Substitutions in a minibinder against a Clostridium DUF3846 protein

The target is a DUF3846 domain-containing protein from Clostridium.

Target sequence: MKTLIRFKFSPDTNIFKEGIYNLTDLGAFLENSLYEAQNVSQNKIANVLIFDEDYTLIQSIKLNPNCPKYTLASLKSTYKVVIIGDGDVYISKKQE

Starting minibinder sequence: RRKMKFKLIAKREFDDDDVTISIYRASVDGETFFLFAFRNKKPRRVSILVIKADDDNEDYLYASIDDADDFSEEDFEEVLDEYLDQ

Predicted complex (target, then binder):
Amino acid sequence: MKTLIRFKFSPDTNIFKEGIYNLTDLGAFLENSLYEAQNVSQNKIANVLIFDEDYTLIQSIKLNPNCPKYTLASLKSTYKVVIIGDGDVYISKKQE
Amino acid sequence: RRKMKFKLIAKREFDDDDVTISIYRASVDGETFFLFAFRNKKPRRVSILVIKADDDNEDYLYASIDDADDFSEEDFEEVLDEYLDQ
Repeated sequence: MKTLIRFKFSPDTNIFKEGIYNLTDLGAFLENSLYEAQNVSQNKIANVLIFDEDYTLIQSIKLNPNCPKYTLASLKSTYKVVIIGDGDVYISKKQE
Repeated sequence: RRKMKFKLIAKREFDDDDVTISIYRASVDGETFFLFAFRNKKPRRVSILVIKADDDNEDYLYASIDDADDFSEEDFEEVLDEYLDQ
């Protein structure tokens, strides 16, 4: 039986797997706030891609296992965030 | 001439945007690529983006088809062939 892998996420954990997300999915409600992404898996790679409302690729980041936190582009409600790969991506609001 | 296999790895519809995003993994000559298909209702358009899985994603190909409702495997093959011939 083949099915599309449905990603489950929890705002309490803020860890996301491969999938296609908007701001609501990430718990990243506030526009123009900065967020960080980190691959917290031990040996898997994850790519994070951000597309604007016209589906122009505005950011693409390869996250190696156990990488440091990387700052994402400022997110807007019309943007989409895509995670590809088997990594576990921790997304948190950047403290300023 | 190239043998290409495409596997859907994720697909999602966004009702508030009238948008469908599909992500395919492609294998060609032992290398892996990702294809992103964006199906819009406003404007009526299908867009396809190709990136190579092992790159930092600075090298990509974007193609769009206005006044289209969907894409086909032939569309994927054409876009990926164009990427590979650069």

All structures and binding outcomes here are computed predictions, with no experimental measurement behind them.

1. Carrying I51G, the binder is predicted to interact more weakly with the target than the parent sequence does. Ile51, on the binder's fourth strand, only grazes target Leu49. Glycine makes no lasting contact, and binder Asn57 also loses its hydrogen bond to target Ser60. Isoleucine favors strands while glycine loosens them, so the cost may lie partly in a less rigid sheet. The starting design remains the parent sequence.

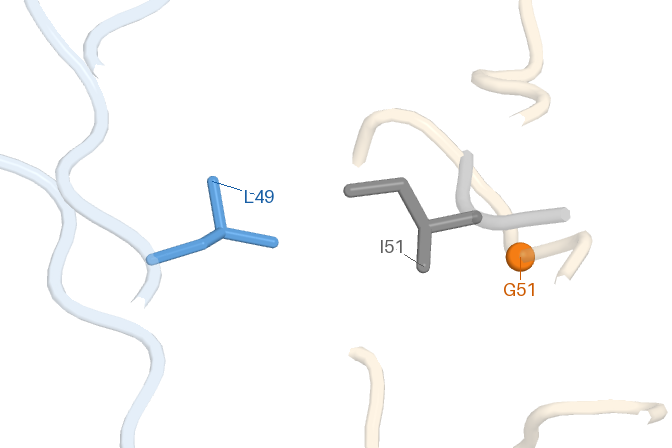
I51G is shown beside target Leu49, with the old side chain in gray, the new residue in orange and the target in blue. Each close-up shows one of several predicted models, with close polar atoms joined by dashes; the description keeps to bonds found in a majority of the models.

2. When F36Y is modeled, the complex is greatly destabilized. Phe36, on the binder's third strand, rests against target Leu49, Phe51 and Ile84, whereas the tyrosine variant cannot be placed reliably on the target. The only addition is a hydroxyl, which this hydrophobic patch would probably strip of water without supplying a hydrogen-bond partner. Phe36 stays.

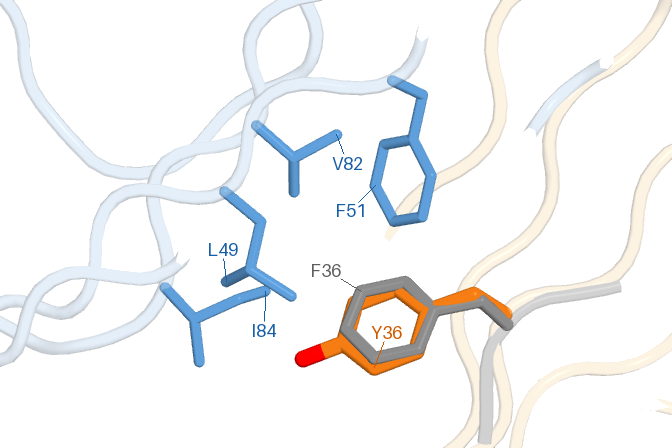
F36Y is shown with target Leu49, Phe51, Val82 and Ile84.

3. With I23Y, predicted affinity for the target is roughly maintained. Ile23, on the binder's second strand, lies against target Ile20 and Val82. Tyrosine instead reaches target Ile84 and Glu18, hydrogen bonding to the latter, while binder Phe36 picks up target Val82 and binder Tyr60 picks up target Leu57. The gains and losses appear to cancel, and the substitution is not kept.

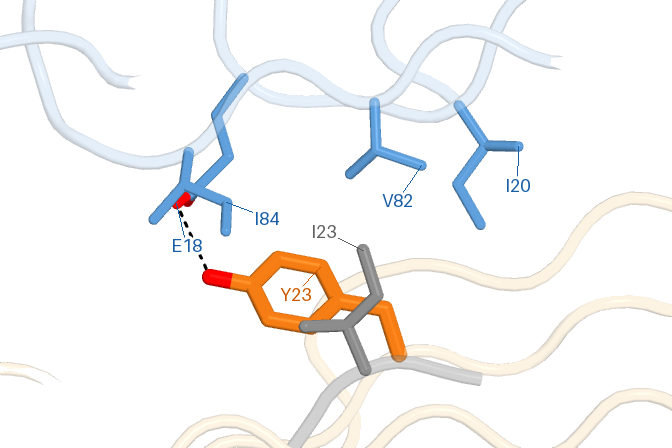
I23Y is shown among target Glu18, Ile20, Val82 and Ile84.

4. K11L yields a binder that is expected to grip the target far less firmly than the parent sequence. Lys11, on the binder's first strand, only brushes target Ile20, yet the leucine variant has no dependable binding arrangement. So slight a contact does not explain so large a loss. The lysine is retained.

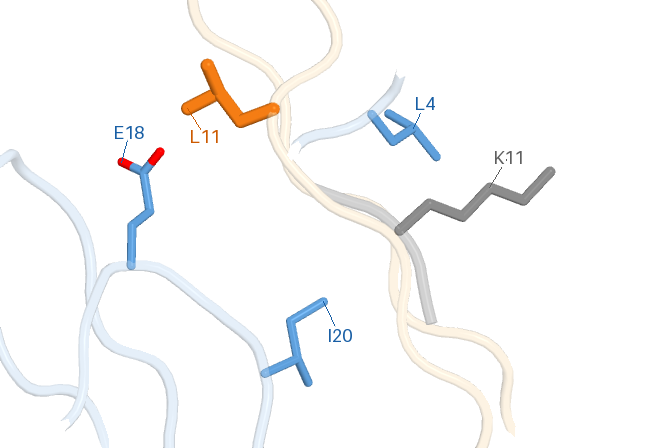
The K11L variant is laid onto the earlier design's pose, near target Leu4, Glu18 and Ile20.

5. Carrying R12W, the binder forms a much weaker modeled interaction than the parent sequence. Arg12, on the binder's first strand, does three jobs: it hydrogen bonds to the backbone of target Ile20, packs against that residue, and forms a salt bridge with target Asp25. With tryptophan, the binder's position on the target becomes uncertain. A rigid, neutral ring cannot replace the charge pair and probably fits poorly where a flexible chain lay. Arg12 stays.

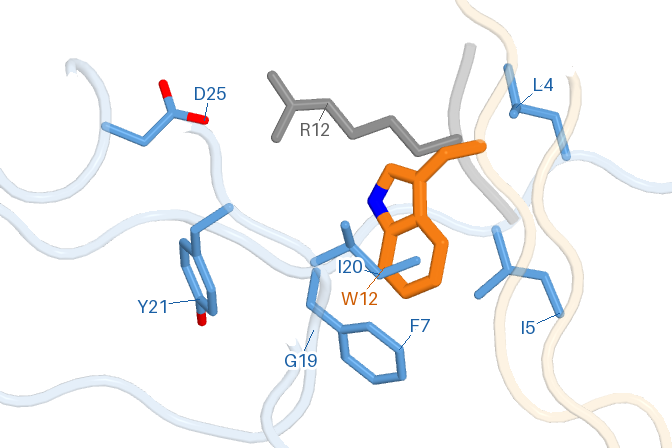
R12W is shown with nearby target residues, including Ile20, Tyr21 and Asp25.

6. When E13Y is modeled, the complex is stabilized. Neither glutamate nor tyrosine holds a contact with the target from this first-strand position, but the neighboring binder residue, Phe14, gains packing against target Tyr21. The benefit therefore seems indirect. Tyrosine suits a strand better than glutamate does and may steady the segment that presents Arg12 and Phe14. E13Y enters the parent sequence.

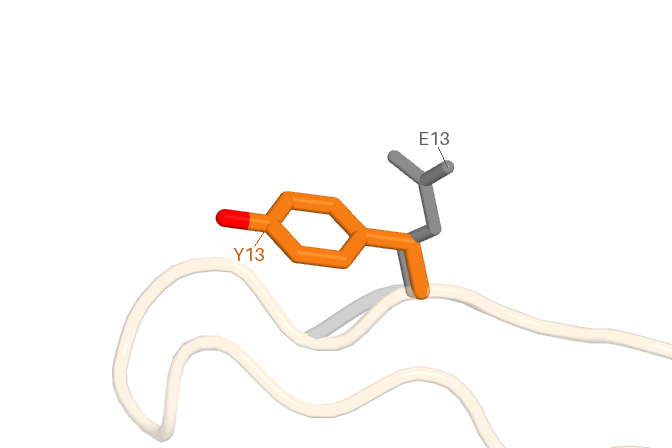
E13Y is shown on the binder, with no target residue close enough to draw.

7. With I23L, predicted affinity worsens relative to the new parent sequence. The second-strand side chain leaves target Ile20 and Val82 for target Ile84, and binder Phe36 takes up contact with Val82. Leucine and isoleucine share their size and hydrophobicity, so the likely issue is shape: moving the branch one carbon outward changes both packing and strand preference. The substitution is dropped.

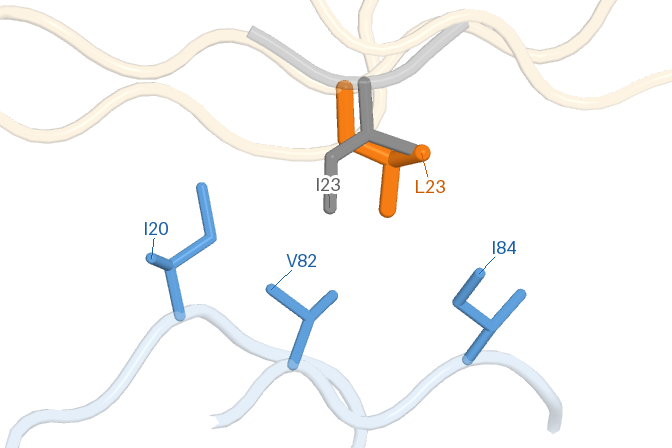
I23L is shown with target Ile20, Val82 and Ile84.

8. I9V yields a binder predicted to grip the target about as firmly as the parent sequence. Ile9, on the binder's first strand, leans on target Glu18, and valine keeps that contact while adding target Ile84. Binder Arg25 also gains a salt bridge to Glu18, and binder Phe34 meets target Asn47. These additions bring no clear advantage, a reminder that more contacts need not mean a better interface. The parent sequence is unchanged.

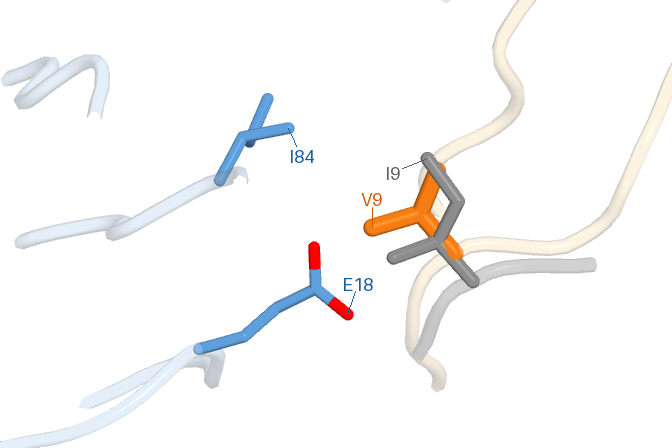
I9V is shown beside target Glu18 and Ile84.

9. Carrying F14Y, the binder is computed to interact far more weakly than the parent sequence. Phe14, on the binder's first strand, nestles among target Ile20, Tyr21, Asn22 and Lys80. Tyrosine loses the packing against Tyr21 but hydrogen bonds to target Asp25 and to the backbone of Ile20, Tyr21 and Asn22. Such bonds may fail to repay the cost of taking polar groups out of water, or the hydroxyl may push the ring out of its best position. Phe14 stays.

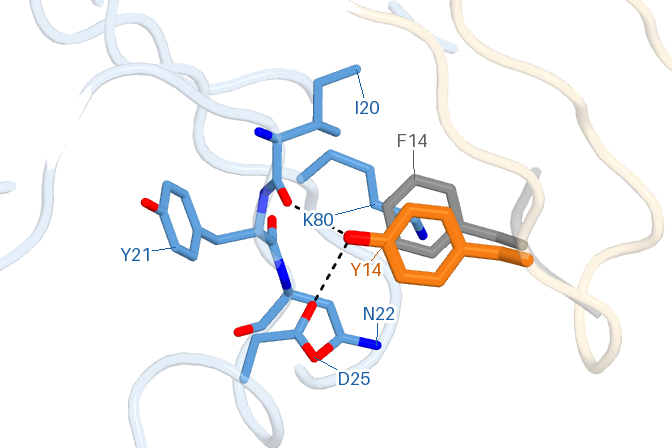
F14Y is shown among target Ile20, Tyr21, Asn22, Asp25 and Lys80.

10. When I21Q is modeled, the complex is strongly destabilized. Ile21, on the binder's second strand, contacts target Ile20 and Lys80, and glutamine retains only Ile20. Binder Phe14 loses target Tyr21, and binder Asn57 loses its hydrogen bond to target Ser60. New contacts from binder Phe14 and Asp17 to target Tyr55 do not compensate. A polar amide is probably a poor partner for Ile20 and the hydrocarbon stem of Lys80. The variant is set aside.

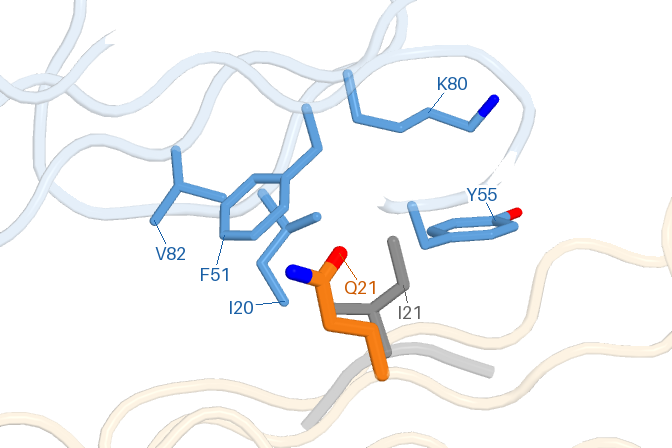
I21Q is shown with target Ile20, Phe51, Tyr55, Lys80 and Val82.

11. With F38Y, predicted affinity falls sharply. Phe38, on the binder's third strand, sits against the rings of target Phe51 and Tyr55, and tyrosine keeps only Tyr55. Binder Leu49 gains contact with Phe51, while binder Asn57 stops packing against target Ser60. The aromatic cluster seems to accommodate an extra hydroxyl poorly, and the parent sequence keeps phenylalanine.

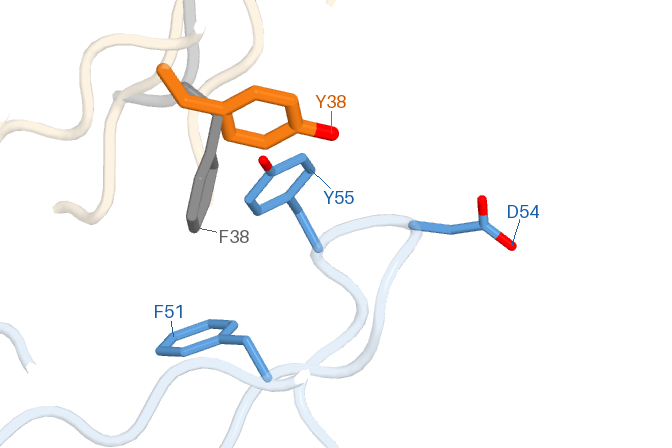
F38Y is shown beside target Phe51, Asp54 and Tyr55.

12. R12E yields a binder expected to hold the target much less firmly than the parent sequence. Glutamate still lies against target Ile20 from the first strand, but the backbone hydrogen bond and the salt bridge to target Asp25 are gone. Binder Asp17 and Ile21 gain contacts with target Tyr55, and binder Leu49 with target Phe51, without making up the loss. Glutamate's carboxylate cannot donate the hydrogen bond and may repel Asp25. Together with R12W, this suggests that packing alone is insufficient here. Arg12 is retained.

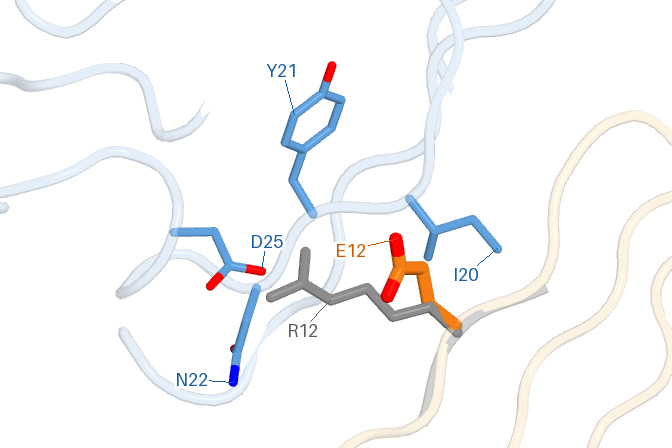
R12E is shown with target Ile20, Tyr21, Asn22 and Asp25.

13. Carrying I23A, the binder forms a stronger predicted interaction than the parent sequence. Alanine gives up the second-strand contact with target Ile20 and only skims target Val82. Binder Ile9 now meets target Ile84, binder Phe34 meets target Asn47, and binder Phe36 meets Val82, while binder Asn57 lets go of target Ser60. A small side chain may let the surfaces settle together in a way that isoleucine, leucine and tyrosine do not, with tyrosine perhaps offsetting its bulk through its hydrogen bond. No single new contact explains the gain, since each has a counterpart in a variant that fails to improve. I23A joins E13Y in the parent sequence.

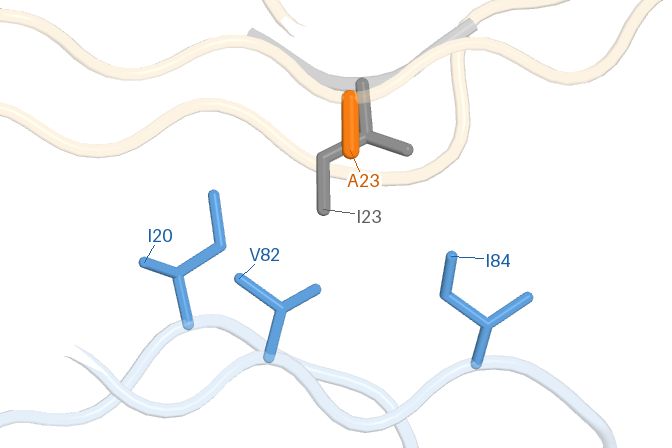
I23A is shown with target Ile20, Val82 and Ile84.

14. When D56N is modeled, the stability of the complex is essentially unaffected. Asp56, in a binder loop, has no persistent partner on the target. Asparagine packs against target Ile61 and Lys62 and hydrogen bonds to the backbone of Lys62. These contacts may only just repay the cost of restraining a loop. The substitution is not carried forward.

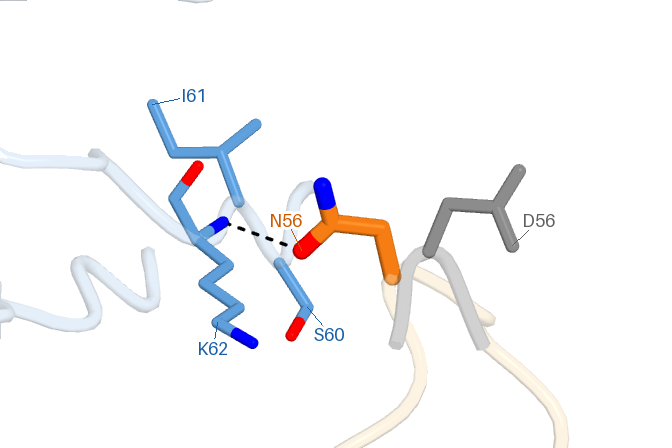
D56N is shown near target Ser60, Ile61 and Lys62.

15. With I9V, now in the presence of Ala23, predicted affinity is again about level. Both first-strand side chains contact target Glu18 and Ile84, and binder Ala10 gains contact with target Gly19. The same outcome in two backgrounds suggests that isoleucine's extra carbon contributes little here. Ile9 remains.

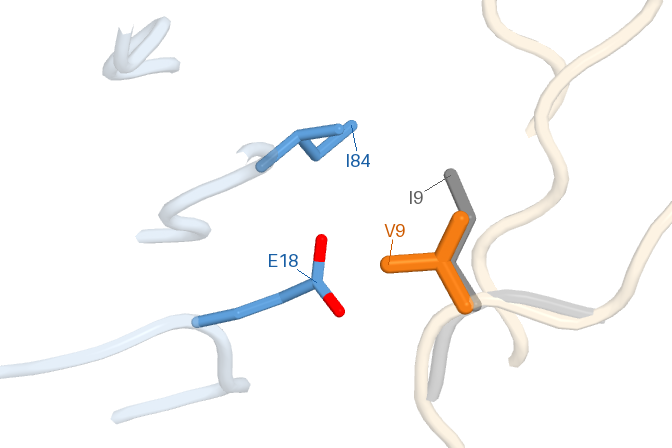
I9V is shown with target Glu18 and Ile84.

16. D81N yields a binder that, in the model, grips the target about as firmly as the parent sequence. Position 81 lies in the binder's helix, where neither aspartate nor asparagine maintains contact with the target. Its charge appears to matter little to the interface, and the parent sequence stands.

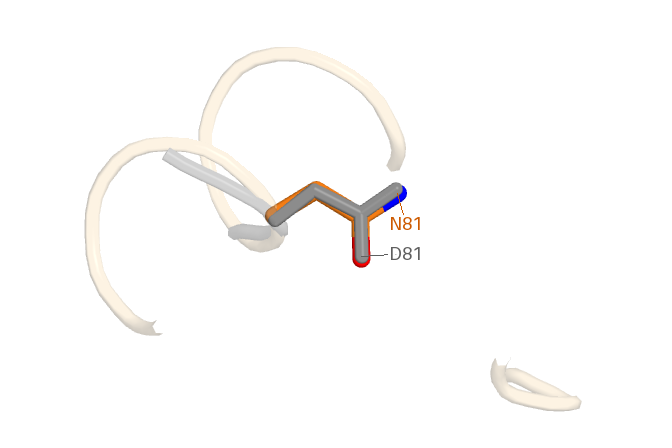
D81N is shown on the binder, with no target residue within drawing distance.

17. Carrying F38Y, this time alongside Ala23, the binder is again predicted to interact far more weakly than the parent sequence. Here tyrosine preserves the third-strand contacts with both target Phe51 and Tyr55. Binder Asn40 even gains packing and a hydrogen bond with Tyr55, and binder Asp56 bonds to the backbone of target Lys62. The contacts do not explain the drop, and losing Phe51 cannot be the cause common to both F38Y variants. A penalty for burying the hydroxyl is a plausible reading of both. Phe38 stays.

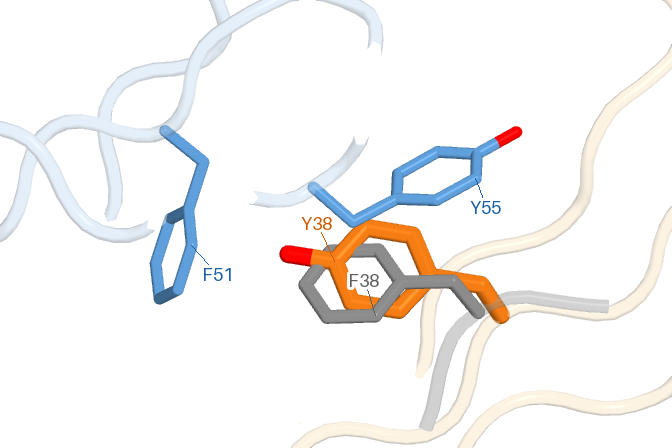
F38Y is shown beside target Phe51 and Tyr55.

The best design overall is E13Y+I23A. It is predicted to bind far better than the starting design, and its interface is modeled with confidence.

Final sequence: RRKMKFKLIAKRYFDDDDVTISAYRASVDGETFFLFAFRNKKPRRVSILVIKADDDNEDYLYASIDDADDFSEEDFEEVLDEYLDQ

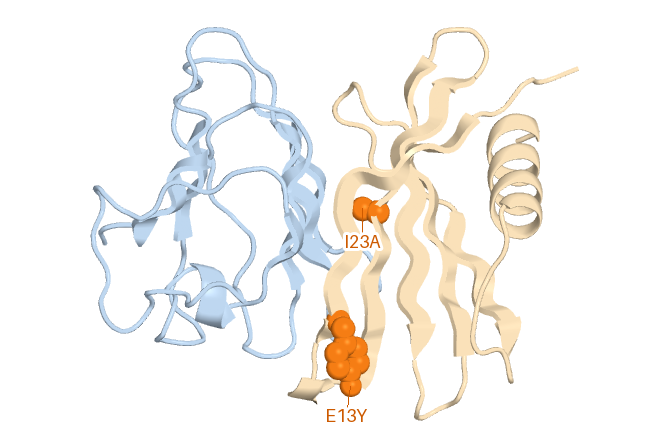
The whole final complex is shown with the target in pale blue, the binder in pale orange and the side chains changed by E13Y+I23A as orange spheres.

Against this target, the predictions favor a binder sheet that covers a largely hydrophobic surface. Binder Phe36 lies over target Leu49, Phe51, Val82 and Ile84, binder Phe38 meets target Phe51 and Tyr55, and binder Phe14 fits among target Ile20, Tyr21, Asn22 and Lys80. All three positions prefer phenylalanine to tyrosine, even when the change brings new hydrogen bonds. Binder position 21 favors a hydrophobic side chain such as isoleucine against target Ile20 and Lys80. Position 12 favors arginine, which engages both the backbone of target Ile20 and the charge of target Asp25.

Around these anchors, binder position 23 does best with alanine among the residues tried, position 13 benefits from tyrosine without direct contact, and position 9 accepts isoleucine or valine. Binder Ala10, Val19, Phe34, Leu49 and Tyr60 add packing, and binder Asp17 pairs with target Lys80, although no variant tests their importance.

The predictions argue against adding hydroxyls to the three anchoring rings, placing glutamine at 21 or leucine at 23, and trading Arg12 for a bulky neutral or acidic residue. They also favor keeping binder Lys11 and Ile51, where the substitutions tried are costly even though the original side chains make little contact with the target.